The target was a single-stranded DNA-binding protein from Novosphingobium, or possibly one domain of it, a member of a family that coats exposed single-stranded DNA. Structures and outcomes alike were computed, not measured, so every statement about binding here is a prediction.

Target sequence: MNKVFLSGRITSDITRFGTDTKGGVSFSLVTSRPVIKDGQVVKGEDGYPETYDQFHTIKAFNGLAKSIANHKKKGDKLLVTGEIRYTKNEKDGRTFYNTDIVADEIEFL

The starting design was a 65-residue minibinder that placed two helices against strands and loops of the target.

Starting binder sequence: GGIELSEEARDLLEFLIFMADELANLWEEIKEGPDPDKIRFYAEMAESFEEVKKEFIEELEKMLE

Structure prediction before any mutation:
Amino acid sequence: MNKVFLSGRITSDITRFGTDTKGGVSFSLVTSRPVIKDGQVVKGEDGYPETYDQFHTIKAFNGLAKSIANHKKKGDKLLVTGEIRYTKNEKDGRTFYNTDIVADEIEFL
Amino acid sequence: GGIELSEEARDLLEFLIFMADELANLWEEIKEGPDPDKIRFYAEMAESFEEVKKEFIEELEKMLE
Repeated sequence: MNKVFLSGRITSDITRFGTDTKGGVSFSLVTSRPVIKDGQVVKGEDGYPETYDQFHTIKAFNGLAKSIANHKKKGDKLLVTGEIRYTKNEKDGRTFYNTDIVADEIEFL
Repeated sequence: GGIELSEEARDLLEFLIFMADELANLWEEIKEGPDPDKIRFYAEMAESFEEVKKEFIEELEKMLE
């Protein structure tokens, strides 16, 4: 089983490829957790909670891509259900890995 | 030197490469355990790949004019 659940905010423009119904989108989603030490939320100098932020590349295809692009934009919340994918690239004898989340379901929040 | 791809053509090519990798992975999964939903998803991805490929070819043709 390969299943990922991410609840976060869209942090980039949504890039669209292909047509509305036969194509895809790519965008960035941030998930945040508060920093906790000794059972307490750590606050930054501005008095707001300090967070661990993780950035995820999301790709979606076909009708799901259309739904995301038509209803969501940078700054919006989104729940993504999907699968994690690693893409191996080799250039000049070096190996690089990219991580993508291929969405199979979304929920508007 | 050679021909530089436009930013749009480069983005399209990178997305096509990702889709090609996805299609290959889906095919291997189907071979190990056929599942109607995976087969349907593969077919839909293949159609989307063709549409993005058309867009890429159109972009290349603009560069050659």

In the model, helix 1 of the binder laid Asp11, Leu12, Phe15, Phe18 and Met19 over a largely greasy patch centred on target Phe17 and Phe61, with target Lys59 and Val102 at its edge. Farther along, binder Glu22 formed a salt bridge with target Arg85. Helix 2 added Met45 against target Phe61 and Val52 against target Phe17, while its polar residues, Glu47, Ser48, Glu51 and Glu55, met the target loops around Gly18, Lys22, Gly23 and Asn62. This design was the first running best.

The first mutant carried V52T, in helix 2. Val52 had rested against target Phe17. The mutant came out far behind in the prediction, and the running best was kept. The model no longer gave a trustworthy placement of Thr52, so there were no new contacts to read. Threonine is close to valine in size but more polar, which probably suits a greasy neighbor less well, though the size of the loss went beyond what the contacts explain.

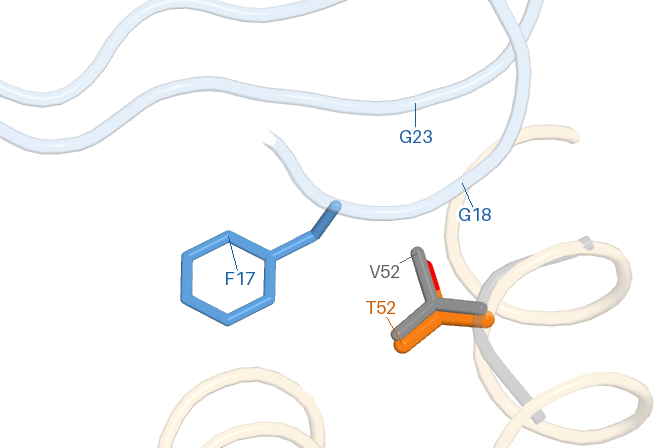
V52T near target Phe17, Gly18 and Gly23, laid onto the earlier design's pose, with the old side chain gray, the new one orange and the target blue. Each close-up shows one of several predicted models, with close polar atoms joined by dashes; the text counts only contacts that most of the models share.

The next mutant carried E22Q, in helix 1, where Glu22 had paired with target Arg85. The mutation was predicted to be neutral, and the running best did not change. Gln22 hydrogen-bonded to the side chains of target Arg85 and Thr87 and to the backbone of target Tyr86, but binder Ser48 lost its hydrogen bond to target Asn62. The new hydrogen bonds may simply have offset the lost salt bridge and the changes elsewhere.

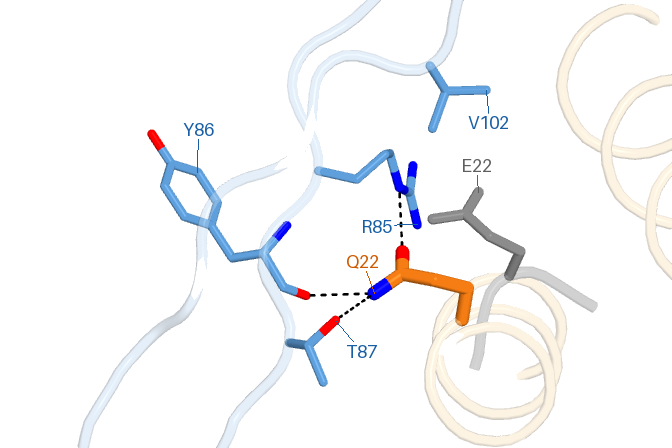
E22Q beside target Arg85, Tyr86, Thr87 and Val102.

F18W and E51G were then combined. Phe18, in helix 1, had covered target Lys59, Phe61, Asp100 and Val102; Glu51, in helix 2, had lain against target Thr19 and Lys22. The double mutant outperformed the running best in silico and replaced it, carrying both mutations forward. Trp18 kept all of the old packing and added a hydrogen bond to target Asp100, whereas Gly51 made only marginal contact. The larger aromatic ring, with its polar N–H group, plausibly helped, but the two mutations were not separated.

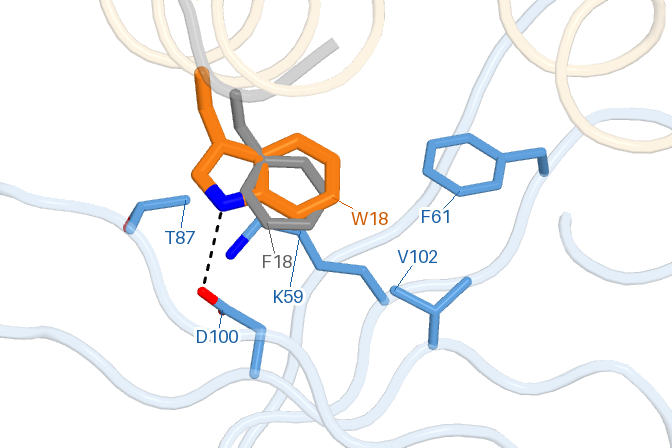
F18W among target Lys59, Phe61, Thr87, Asp100 and Val102.

A triple mutant combined L26Y, E44I and E55T. Leu26 had packed on target Arg85, Glu44 had hydrogen-bonded through its backbone to target Asn62, and Glu55 had hydrogen-bonded to the backbone of target Gly18. Together the mutations were computed to be strongly unfavorable, and none was kept. Tyr26 held no steady contact; Ile44 kept the backbone hydrogen bond and gained packing on target Phe61; Thr55 still touched Gly18 but without the hydrogen bond. Losing polar contact at position 55 may have contributed, but the blame cannot be divided.

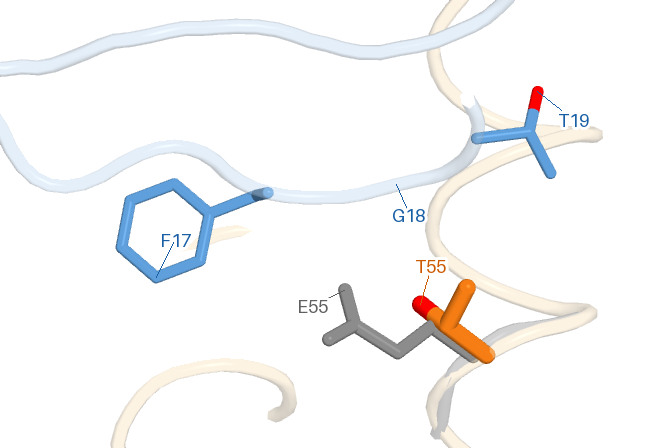
E55T beside target Phe17, Gly18 and Thr19.

S48I changed a small helix 2 residue that had hydrogen-bonded to the backbone of target Gly23 and packed on target Gly23 and Phe61. The mutation was predicted to impair binding severely, and Ser48 stayed. No reliable position emerged for Ile48. Isoleucine is bulkier and cannot hydrogen-bond through its side chain, a likely handicap where serine had done so.

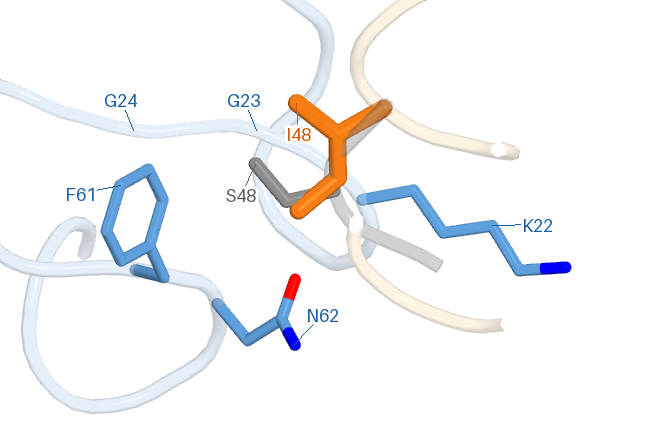
S48I facing target Lys22, Gly23, Gly24, Phe61 and Asn62.

E22W returned to position 22, where Glu22 now packed on target Arg85 as well as pairing with it. The mutant came out behind in the prediction, and glutamate was retained. Trp22 spread over target Phe61, Arg85 and Val102, but its salt bridge was gone, as were those contacts that binder Leu26 and Glu29 had made with Arg85. More aromatic surface probably did not make up for the lost charge pairing.

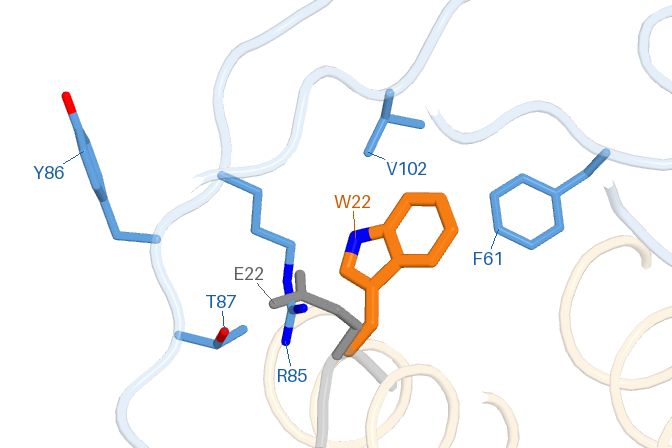
E22W over target Phe61, Arg85, Tyr86, Thr87 and Val102.

F41Y altered a helix 2 residue that had packed on target Phe61 and Val102. It was predicted to be neutral, so phenylalanine remained. Tyr41 kept both contacts; elsewhere, binder Val52 gained contact with target Gly23 and binder Leu26 lost its packing on target Arg85. The two side chains share an aromatic ring, which likely explains the similar result.

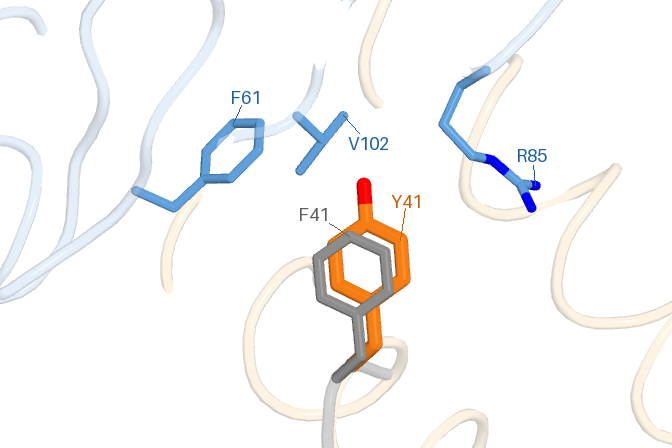
F41Y against target Phe61, Arg85 and Val102.

F15Y changed a central helix 1 residue that had packed on target Phe17, Gly24, Lys59 and Phe61. The mutant underperformed in silico, and the running best stood. Tyr15 retained the first three contacts but lost Phe61. The added hydroxyl probably fitted poorly in such a nonpolar setting.

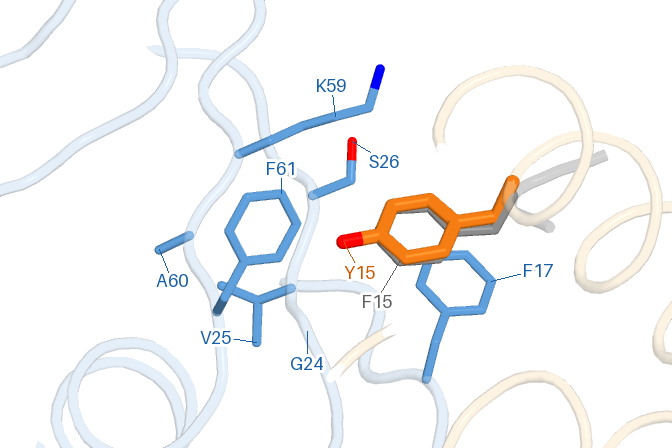
F15Y among target Phe17, Gly24, Val25, Ser26, Lys59, Ala60 and Phe61.

E47D shortened an acidic side chain in helix 2 that had only grazed target Lys22 and Asn62. No meaningful change was predicted, and Glu47 stayed. Asp47 packed more definitely on Lys22. Both residues carry a negative charge near a lysine, which may be why they scored alike.

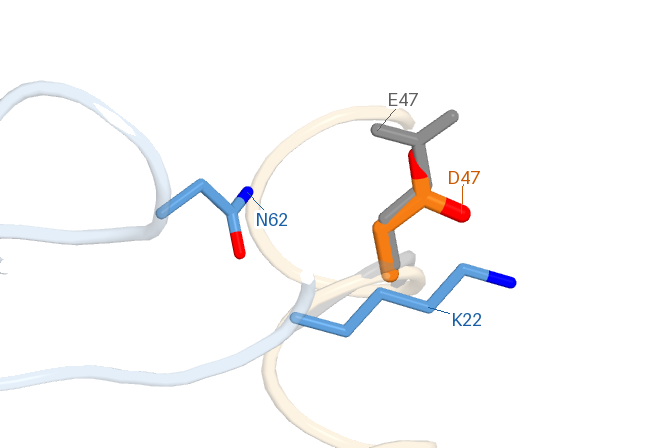
E47D near target Lys22 and Asn62.

Another triple mutant joined D11V, L26A and S48E. Asp11 had packed on target Phe17, Leu26 on target Arg85, and Ser48 on target Gly23 and Phe61 while hydrogen-bonding to the Gly23 backbone. The combination was predicted to be highly deleterious and was dropped. None of the three new residues had a dependable placement. Glutamate's extra bulk and charge at position 48 may have been poorly accommodated, but the individual effects remain unknown.

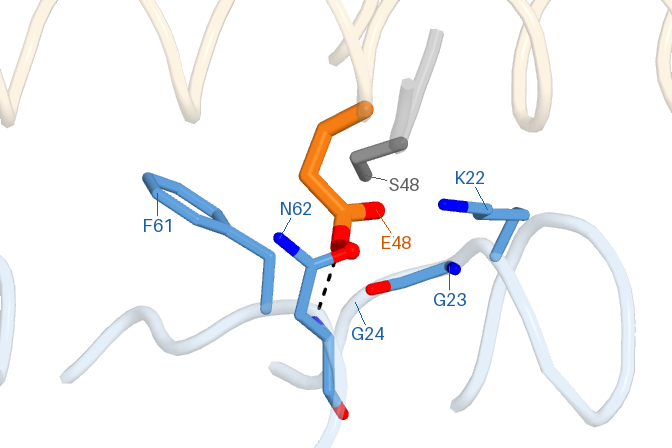
S48E near target Lys22, Gly23, Gly24, Phe61 and Asn62.

W18H, E22Y and E55L were tested together. Trp18 had packed on target Lys59, Phe61, Asp100 and Val102 and hydrogen-bonded to Asp100; Glu22 had paired with target Arg85; Glu55 had hydrogen-bonded to the backbone of target Gly18. The mutant fell far behind the running best in the prediction, which was left unchanged. The interface could not be modelled with confidence. The set removed a large aromatic and two acidic side chains, so a combined loss is plausible, but no single culprit can be named.

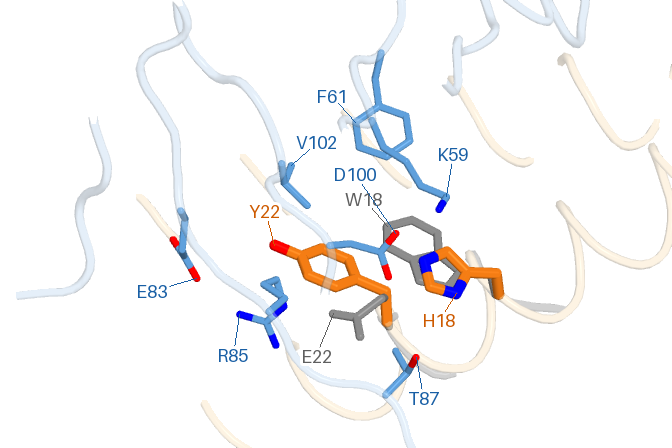
W18H and E22Y, laid onto the earlier design's pose, near target Lys59, Phe61, Glu83, Arg85, Thr87, Asp100 and Val102.

E22Q was tried again, now alongside Trp18 and Gly51. Glu22 still packed on and paired with target Arg85. This time the mutation was computed to be favorable and was carried forward. Gln22 hydrogen-bonded to target Arg85 and Thr87 and to the Tyr86 backbone, while binder Trp18 gained a hydrogen bond to Thr87. Neutral glutamine can hydrogen-bond to varied partners, and its benefit appeared to depend on the surrounding design.

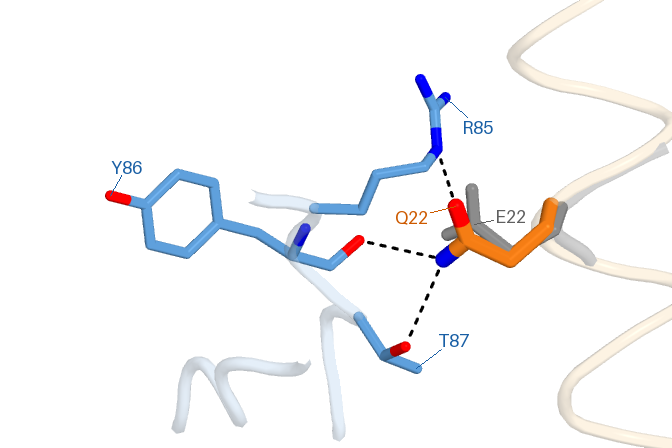
E22Q beside target Arg85, Tyr86 and Thr87.

N25Q lengthened a helix 1 side chain that had only brushed target Arg85 and Tyr86. The mutation was predicted to improve binding and joined the running best. Gln25 hydrogen-bonded to the backbone of Tyr86, although binder Phe41 lost its packing on Arg85. The longer side chain, with the same amide group, probably had the reach that asparagine lacked.

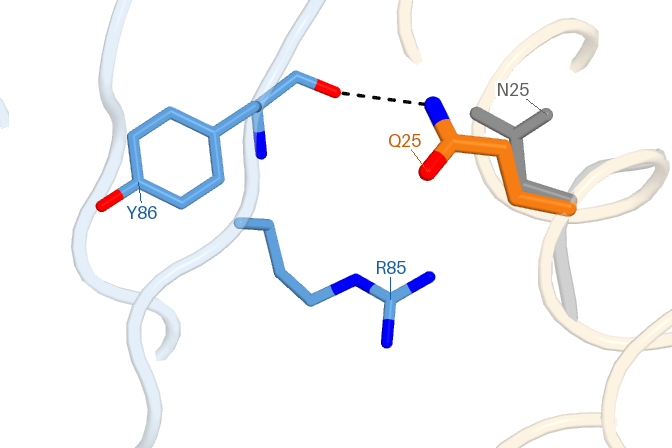
N25Q near target Arg85 and Tyr86.

E8R, D11Q and F41M came together. Glu8 had made no steady contact, Asp11 had packed on target Phe17, and Phe41 had packed on target Phe61, Glu83 and Val102. The triple mutant came out ahead in the prediction, and all three mutations were kept. Arg8 hydrogen-bonded to the backbone of target Arg16, Gln11 still packed on Phe17, and Met41 kept Glu83 and Val102 but not Phe61. The new polar contact at position 8 is one plausible source of the gain, though the mutations were not tested apart.

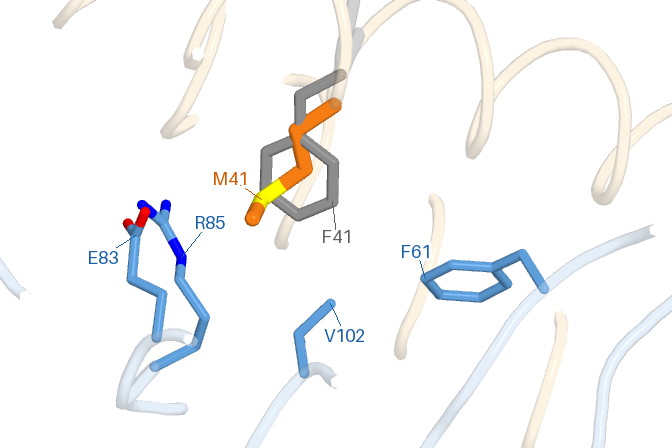
F41M near target Phe61, Glu83, Arg85 and Val102.

W18D was paired with D21N. Trp18 had packed on target Lys59, Phe61, Asp100 and Val102 and hydrogen-bonded to Thr87 and Asp100; Asp21 had barely met target Tyr86 and Thr87. The pair was predicted to be deleterious, and neither mutation was kept. Asp18 formed a salt bridge with Lys59 but sat near the like charge of Asp100, and Asn21 hydrogen-bonded to target Asn89. Loss of the broad aromatic surface probably outweighed these polar gains, though the pair was not separated.

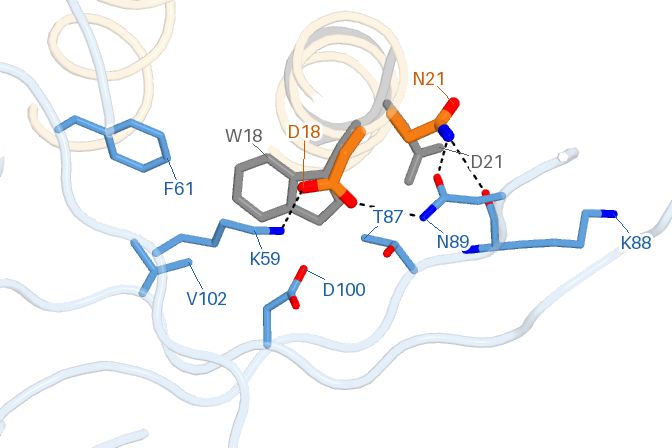
W18D and D21N among target Lys59, Phe61, Thr87, Lys88, Asn89, Asp100 and Val102.

K54A truncated a helix 2 side chain that had lightly touched target Thr19. The mutant was predicted to perform on par with the running best, which remained in place. Ala54 made no lasting contact, and small packing contacts from binder Ser48 and Val52 to target Gly23 and Gly18 also disappeared. Lys54 had contributed little contact to lose, consistent with the result.

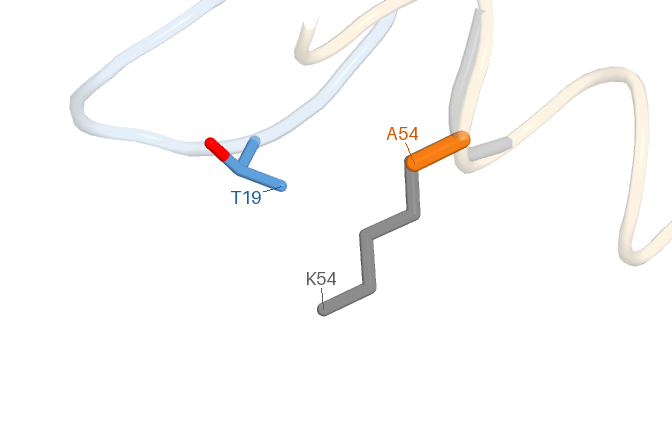
K54A near target Thr19.

The overall best was therefore the design carrying E8R, D11Q, F18W, E22Q, N25Q, F41M and E51G, which outperformed the starting design by a large margin in silico.

Final binder sequence: GGIELSERARQLLEFLIWMADQLAQLWEEIKEGPDPDKIRMYAEMAESFEGVKKEFIEELEKMLE

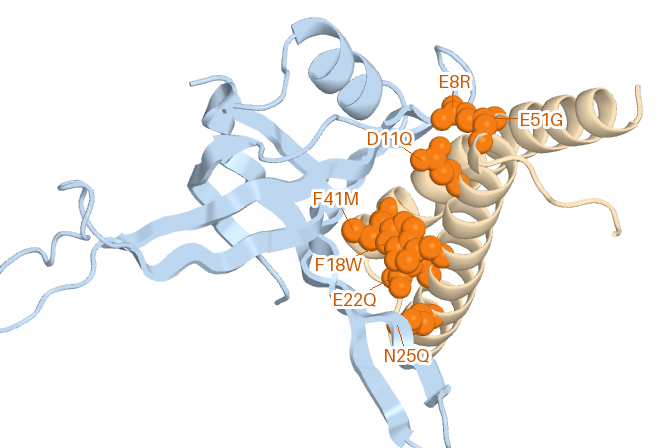
The whole final complex, with the target pale blue, the binder pale orange and the side chains that differ from the start shown as orange spheres.

For this target, the predictions favored a nonpolar core on helix 1 facing target Phe17 and Phe61. Position 15 called for phenylalanine rather than tyrosine. Position 18 appeared to want a large aromatic, and tryptophan served well, although every change there came with others. On helix 2, position 52 favored valine over threonine, and position 48 favored small, polar serine; isoleucine was strongly disfavored there, and glutamate failed only as part of a set.

Around target Arg85 and Tyr86, polar side chains with enough reach were favored: glutamine at 25, and glutamine at 22 once the surrounding design suited it. Tryptophan at 22 was unfavorable. Positions 41, 47 and 54 tolerated the single changes tried. Arginine at 8, glutamine at 11, methionine at 41 and glycine at 51 arrived only in successful combinations, so their separate worth is unknown. Leu26 and Glu55 were best left alone on present evidence, since their replacements appeared only in failed combinations. The main things to avoid were bulk at position 48 and added polarity at positions 15 and 52.